Shaping a nanobody to a helical patch on an ArsR/SmtB family transcription factor

The site on this target, an ArsR/SmtB family transcription factor from Myxococcaceae, mixes greasy and charged chemistry in a small space. Leucine and phenylalanine side chains lie among an aspartate, a threonine and lysines, mostly on helices. A binder has to cover the nonpolar surface while leaving the polar groups with partners or access to water.

Target sequence: MKVIPSTLADVFKALSDEHRLKMLDFIATKDPDACRTGEGICACDVQDFIGLAQPTVSQHLRILVDAGLLDVERRGKWNYYTLNAKGFTSAQKALEHFQTLAPSTRKLRPAS

Starting nanobody sequence: EVQLVESGGGLVQAGGSLRLSCVASGIEVIYNYMAWYRQPPGNERDWVATIGLITTFYADSVKGRFTVSRDNAKNTLYLQMNSLEPEDTATYYCWDYARKIWGQGTLVTVSS

Structure prediction before any mutation:
Amino acid sequence: MKVIPSTLADVFKALSDEHRLKMLDFIATKDPDACRTGEGICACDVQDFIGLAQPTVSQHLRILVDAGLLDVERRGKWNYYTLNAKGFTSAQKALEHFQTLAPSTRKLRPAS
Amino acid sequence: EVQLVESGGGLVQAGGSLRLSCVASGIEVIYNYMAWYRQPPGNERDWVATIGLITTFYADSVKGRFTVSRDNAKNTLYLQMNSLEPEDTATYYCWDYARKIWGQGTLVTVSS
């Protein structure tokens, strides 16, 4: 079953790739002012970091965008990528569900 | 409540090694984006290294000499500094991206 937005399975599938996790790390921490255009992180910045061929980088970025984990914004002739916080929410809640139902052998501390 | 406490600084001769620790309390370091910065005497804080989900990033001036890591069981972030140079003299701080908090700093002095 597929929906728009992405399914929960699509989100976990998008996260289950080492290259895509490295791309997420890069996008999360790279100073957008230090990138090619000085105004955000474009596909060329990701390609320079990851060292993969351009079609492969484009495919990975599309997978992350389609899963709702990245936003893409066009400004002029450049596409800029940022993390989409909402895209991670369904996966986070699903994992919390399983964590809550696990036997209480771990001590989790609530915020005080 | 949330604290980062750096330690391991001191006086070391050029060419030497030193390992800094940043012990976290009130948060877990596992999977958190964290960084090391340094402030040379009379200068602004400069970025040194970042640890993300699965990737580490380094300033050009420290690549190949410094390694950032974490020990999730001890809730501690480390900075291993090898081949130290007098230009590495600074107060070193750890930083948590999510909560935007600094530690108190630990002084490293590298003598020629």
């Amino acid at each position: 079953m597929k929906v728009i937005p992405s399914t929960l399975a699509d989100v976990f599938k998008a996260l289950s790739d080492e290259h895509r996790l490295k791309m997420l790390d890069f996008i999360a921490t790279k100073d957008p002012d230090a990138c090619r255009t000085g105004e955000g992180i474009c596909a060329c910045d990701v390609q320079d970091f990851i060292g993969l061929a351009q079609p492969t980088v484009s495919q990975h970025l599309r997978i992350l965008v389609d899963a709702g984990l990245l936003d893409v914004e066009r400004r002029g002739k450049w596409n800029y990528y940022t993390l989409n916080a909402k895209g991670f929410t369904s996966a986070q809640k699903a994992l919390e569900h399983f964590q809550t139902l696990a036997p209480s052998t771990r001590k989790l501390r609530p915020a005080s | 409540e949330v604290q980062l406490v750096e330690s391991g600084g001191g006086l070391v001769q050029a060419g030497g090694s030193l390992r800094l620790s940043c012990v976290a309390s009130g948060i877990e370091v596992i999977y958190n984006y964290m960084a090391w910065y340094r402030q040379p005497p009379g200068n602004e804080r400069d970025w040194v290294a970042t640890i993300g989900l699965i990737t580490t990033f380094y300033a050009d001036s420290v690549k190949g000499r410094f390694t950032v890591s974490r020990d999730n069981a001890k809730n501690t972030l480390y900075l291993q500094m090898n081949s130290l140079e007098p230009e590495d003299t600074a107060t070193y701080y750890c930083w948590d991206y999510a909560r935007k908090i600094w530690g108190q700093g630990t002084l490293v002095t590298v003598s020629s």

Residues are numbered sequentially along each chain, without an antibody numbering scheme. All structures and outcomes here come from computer prediction, and none is measured.

In the starting model, the binder's CDR2 loop gathers around target Asp25, which takes hydrogen bonds from the backbone of Leu53, Ile54 and Thr55 and from the Thr55 side chain. Binder Tyr33, in CDR1, also bonds to it. Each variant is built from and compared with the reference, meaning the best design so far. Replacements are always in the binder.

Can the L53N variant be expected to out-bind the reference?

Result: No, it is predicted to fall far short. Binder Leu53 meets target Asp25 through its backbone, which asparagine could in principle do too, yet the variant has no reliable docked model. The contacts do not explain the loss; perhaps leucine helps shape the loop.

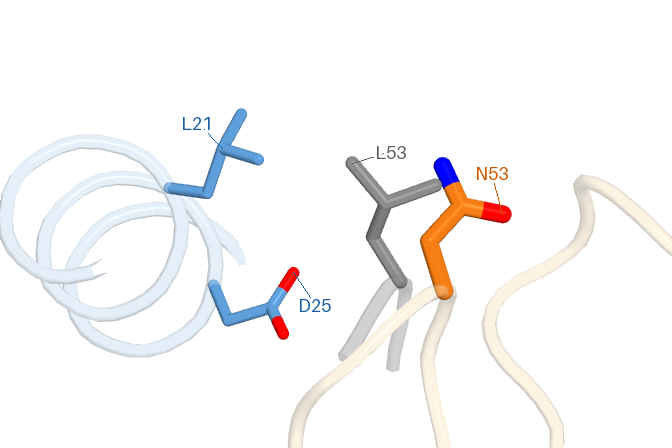
L53N laid onto the reference pose near target Leu21 and Asp25, with the old side chain gray, the new one orange and target residues blue. Throughout, dashed lines are the polar contacts of just the one model drawn; only those that persist from model to model count as bonds in the text.

Would Y33L/L53F/T55R/F57L disrupt predicted binding?

Result: Yes, severely. The replacements remove the Tyr33 and Thr55 hydroxyls that bond to target Asp25, enlarge residue 53, and take away the Phe57 ring that lies against target Phe26 and Phe49. No convincing complex emerges, and the blame cannot be divided.

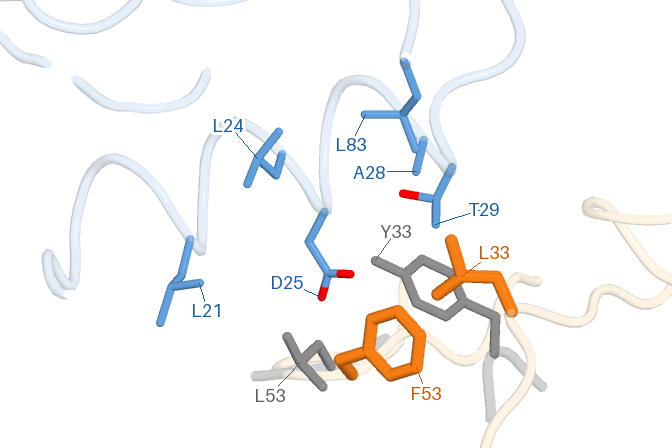
Y33L and L53F, with target Leu21, Asp25, Ala28 and Thr29.

Is Y33E/G52A/L53M/T55I predicted to bind better, worse or the same?

Result: Much worse, with no dependable pose. Glu33 would bring a negative charge toward target Asp25, and Ile55 lacks threonine's hydroxyl. Binder Gly52, which only grazes Asp25, gains a methyl group, while Leu53 gives way to a more flexible chain. Any of these could contribute.

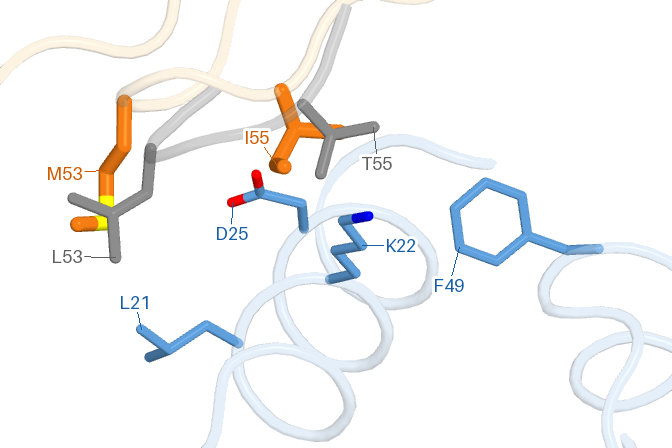
T55I and L53M laid onto the reference pose, with target Leu21, Lys22, Asp25 and Phe49.

Would the T55M variant be expected to bind less well than the reference?

Result: Yes, far less well. Binder Thr55 bonds to target Asp25 through both side chain and backbone, and rests against Phe49. Methionine is longer and has no hydroxyl, and the model finds no secure placement. With these neighbours, the loop may depend on threonine's bond or its compact shape.

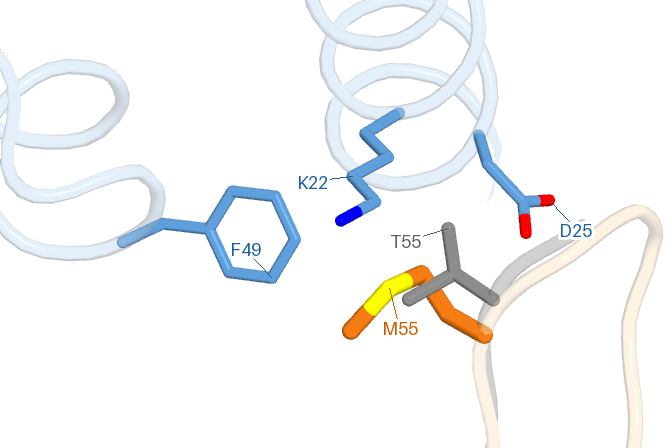
T55M, with target Lys22, Asp25 and Phe49.

Is the I54N variant a worse predicted binder than the reference?

Result: Yes, much worse. Binder Ile54 covers target Leu21 and Lys22 while its backbone bonds to Asp25. With asparagine, the docking becomes uncertain. A small amide is probably a poor cover for a leucine and the hydrocarbon stem of a lysine.

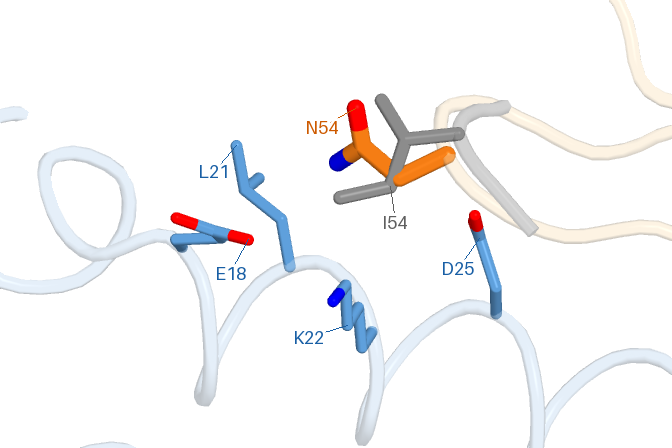
I54N, with target Glu18, Leu21, Lys22 and Asp25.

Can Y33Q/G52S/T55F/F57L improve on the reference's predicted binding?

Result: No, it falls well behind. Binder positions 33 and 57 lose their rings, and positions 52 and 55 grow larger beside target Asp25. Lost packing and crowding are both plausible, but there is no trustworthy pose in which to tell them apart.

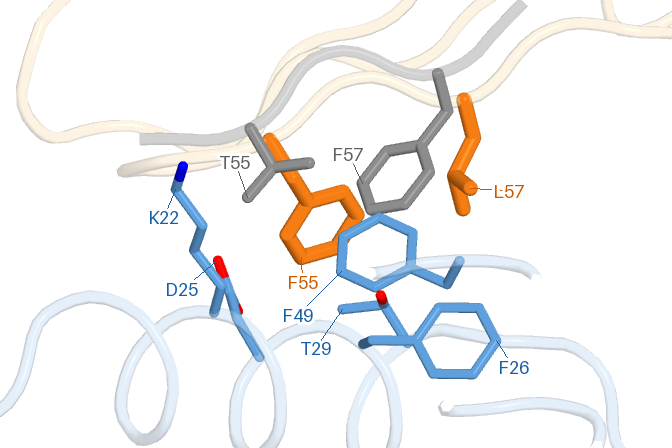
T55F and F57L, with target Asp25, Phe26, Thr29 and Phe49.

Would F57L alone be expected to disrupt binding?

Result: Yes, predicted binding is plainly weaker. Binder Phe57 lies across target Asp25, Phe26 and Phe49, whereas the leucine variant cannot be placed with confidence. Leucine is also greasy, so the loss suggests that reach or a flat face matters here.

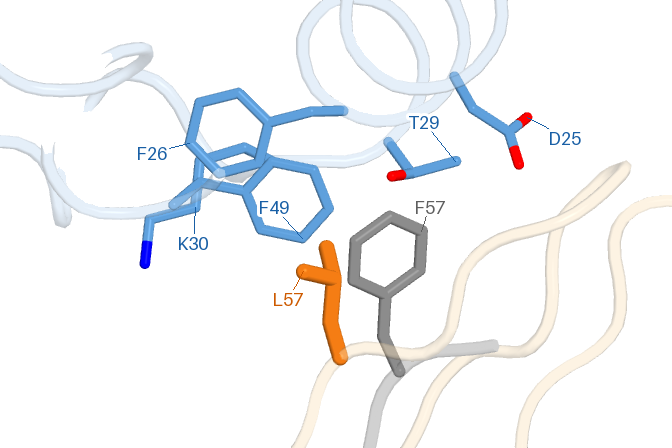
F57L, with target Asp25, Phe26, Thr29, Lys30 and Phe49.

Does Y33F/L53F/I54L/F57G come out better, worse or the same in predicted binding?

Result: Far worse, without a credible complex. Glycine removes the whole side chain that meets target Phe26 and Phe49 from position 57. Meanwhile residue 33 loses its hydroxyl, residue 53 grows, and residue 54 changes its branching over target Leu21. None can be judged separately.

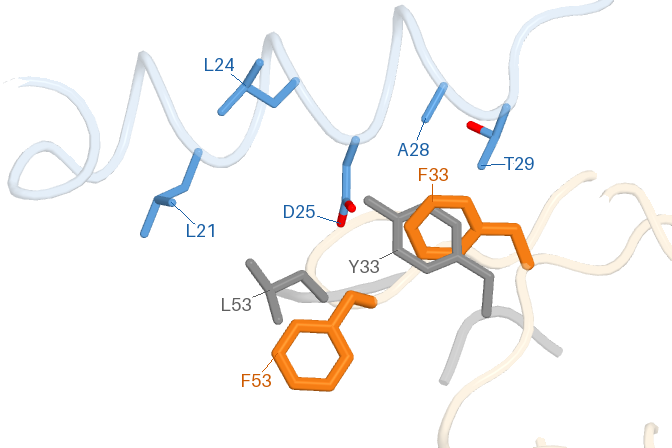
Y33F and L53F, with target Leu21, Asp25, Ala28 and Thr29.

Would Y33R/T50Y/L53P/F57R bind less well in the model?

Result: Yes, by a wide margin, and no stable placement is found. Proline has no backbone NH, so Pro53 cannot donate a hydrogen bond to target Asp25. A large tyrosine also replaces binder Thr50 against target Thr29, and arginines replace both aromatic residues. The outcome speaks only for the combination.

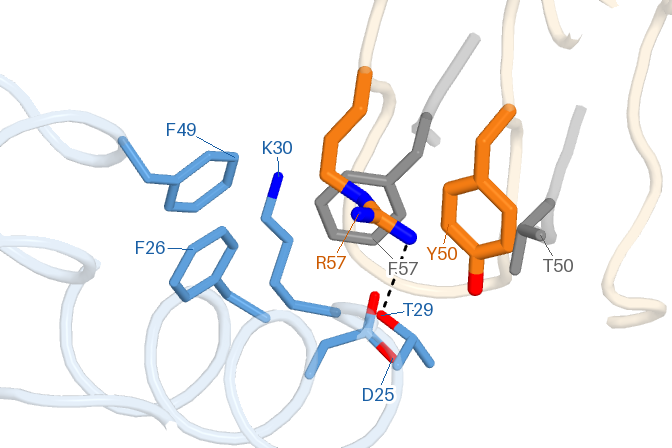
F57R and T50Y, with target Asp25, Phe26, Thr29, Lys30 and Phe49.

Is the Y33F variant predicted to be worse at binding than the reference?

Result: No, it is better, and it becomes the reference. Binder Tyr33 bonds to target Asp25 and leans on Asp25, Ala28 and Thr29; Phe33 keeps only the packing against Ala28 and Thr29. The contacts do not explain the gain. One possibility is that the hydroxyl fits awkwardly at an aspartate already well supplied by CDR2.

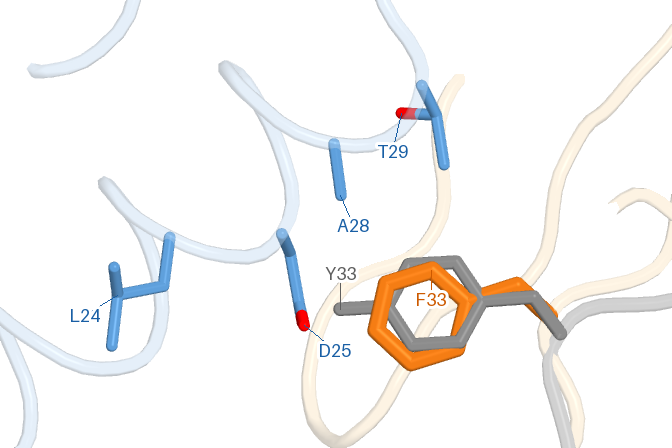
Y33F, with target Leu24, Asp25, Ala28 and Thr29.

Can the Y97N variant out-bind the new reference in the prediction?

Result: No, it falls short. Binder Tyr97, in CDR3, rests on target Thr29, while the shorter Asn97 makes no lasting contact. Binder Phe57 now touches Thr29, but apparently does not make up for the missing ring. Tyr97 stays.

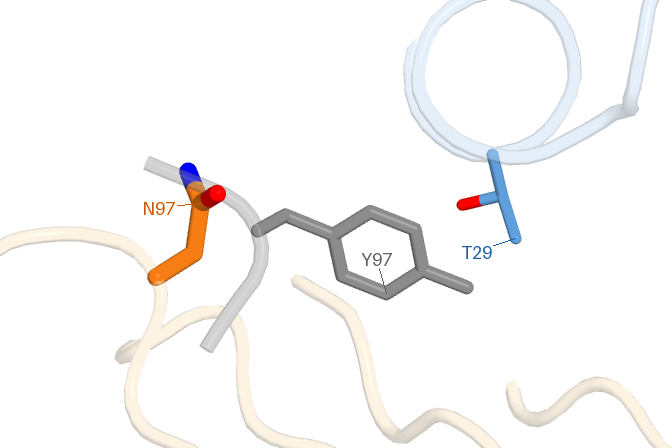
Y97N, with target Thr29.

Would F57R disrupt the modelled binding?

Result: No, it enhances it, and Arg57 is carried forward alongside Phe33. Arginine gives up phenylalanine's contact with target Asp25 but still packs against Phe26 and Phe49, and adds hydrogen bonds to the side chain and backbone of Thr29. Binder Thr55 also gains contact with target Lys22. A long stem with a polar tip seems to suit this spot, enough to outweigh the like charge of nearby target Lys30.

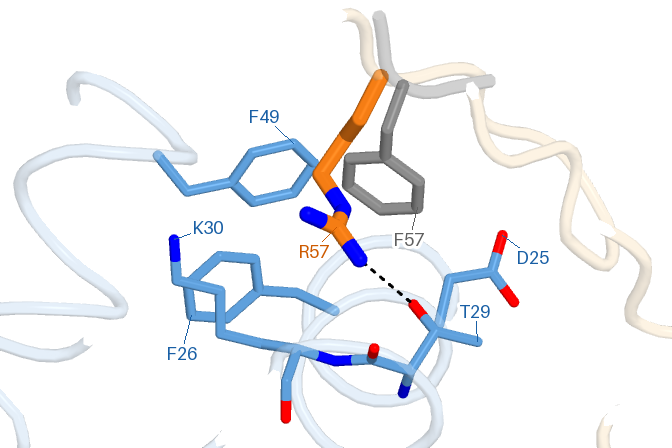
F57R, with target Asp25, Phe26, Thr29, Lys30 and Phe49.

Is F33K better, worse or the same for predicted binding?

Result: Much worse. In the current reference, binder Phe33 lies against target Asp25, Ala28 and Thr29. Lysine might seem a natural partner for the aspartate, yet the variant has no reliable pose. Its long, charged side chain may be hard to bury here.

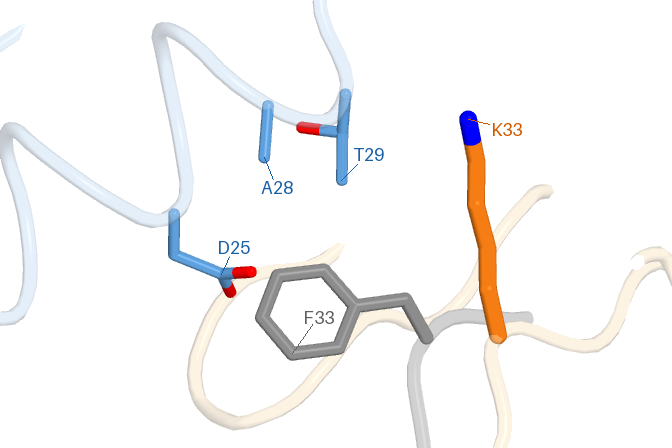
F33K, with target Asp25, Ala28 and Thr29.

Would F33D/G52A/L53A/R57Y be expected to bind less well?

Result: Yes, far less well, with the docking unresolved. Asp33 would put a carboxylate near target Asp25, residues 52 and 53 alter the loop beside it, and tyrosine replaces the arginine that bonds to target Thr29. Charge repulsion is a reasonable suspect, though it is not isolated.

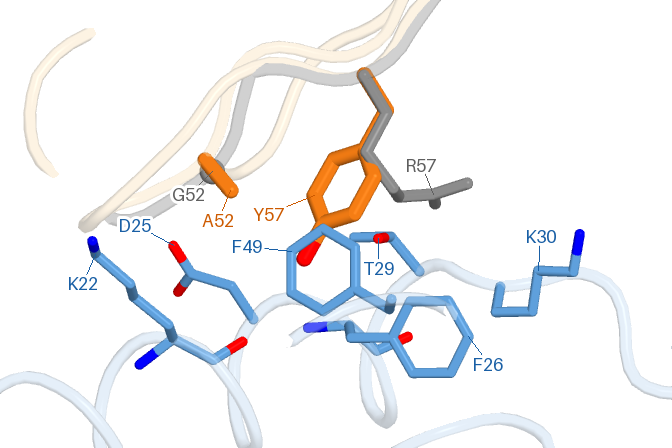
R57Y and G52A laid onto the reference pose, with target Asp25, Phe26, Thr29, Lys30 and Phe49.

Is I30E/F33N/I54F/T55M a worse binder than the reference, as modelled?

Result: No, it is better, and all four replacements enter the reference. Binder Asn33 gives up the ring's packing on target Asp25 and Ala28, but hydrogen-bonds to Asp25 and still touches Thr29. Phe54 keeps the contacts with target Leu21 and Lys22 and also lies against Asp25. Met55 loses threonine's side-chain bond while retaining the backbone bond and the packing on target Lys22, Asp25 and Phe49. Binder residue 30 has no steady contact before or after, and Arg57 loses its bond to the Thr29 backbone.

No single replacement can take the credit. T55M does badly alone in the starting design, so its effect appears to depend on its surroundings. Perhaps Asn33 supplies the bond to Asp25 that methionine cannot.

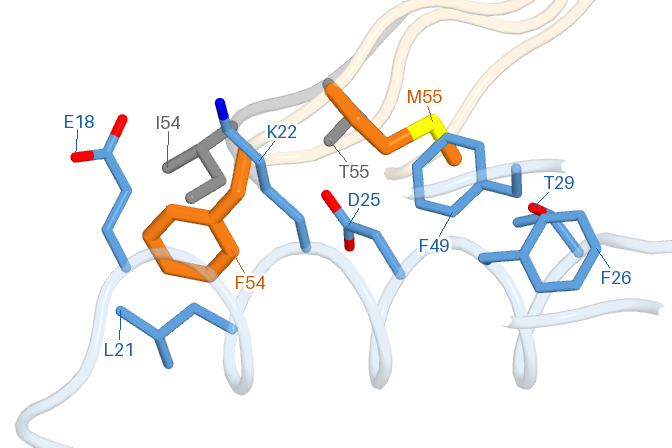
T55M and I54F, with target Leu21, Lys22, Asp25, Phe26 and Phe49.

Can the L53Y variant be expected to out-bind this reference?

Result: No, it falls far short. Binder Tyr53 keeps leucine's backbone hydrogen bond to target Asp25, so the contacts leave the drop unexplained. As with L53N, the side chain may matter through its effect on the loop. Leu53 stays.

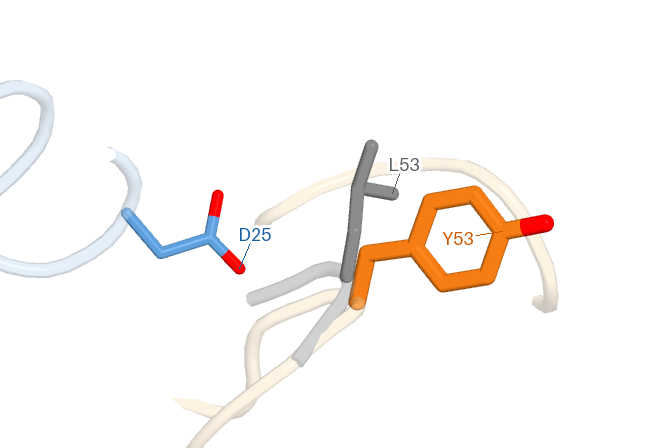
L53Y, with target Asp25.

The best design overall carries I30E/Y33N/I54F/T55M/F57R. It is predicted to bind far better than the starting nanobody, with a confidently modelled interface.

Final sequence: EVQLVESGGGLVQAGGSLRLSCVASGIEVEYNNMAWYRQPPGNERDWVATIGLFMTRYADSVKGRFTVSRDNAKNTLYLQMNSLEPEDTATYYCWDYARKIWGQGTLVTVSS

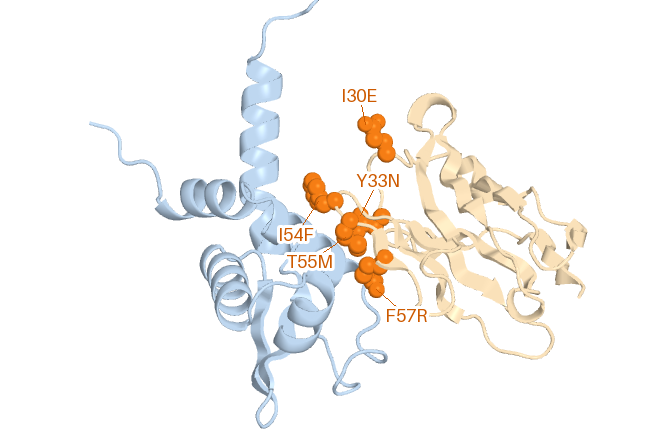
The whole final complex, with the target pale blue, the binder pale orange and side chains that differ from the start as orange spheres.

The predictions favor a binder organized around target Asp25, with hydrogen bonds from the backbone of binder positions 53 to 55. Leucine is preferred at 53, where both asparagine and tyrosine do badly. Position 54 suits a sizeable nonpolar side chain, isoleucine or phenylalanine, over target Leu21 and Lys22. Position 55 meets target Lys22 and Phe49 with threonine or, in the final combination, methionine.

Binder position 57 favors arginine, which spans target Phe26 and Phe49 and bonds to Thr29. Position 33 does well with a neutral residue, either phenylalanine or, alongside the other final replacements, asparagine. Binder Thr50 and Tyr97 complete the cover over target Thr29.

The predictions argue against lysine at 33, asparagine at 54 or 97, leucine at 57, and methionine at 55 as a lone change to the starting design. Acidic residues at 33 and replacements of Gly52 appear only in combinations that fare poorly, so they call for caution without being individually ruled out.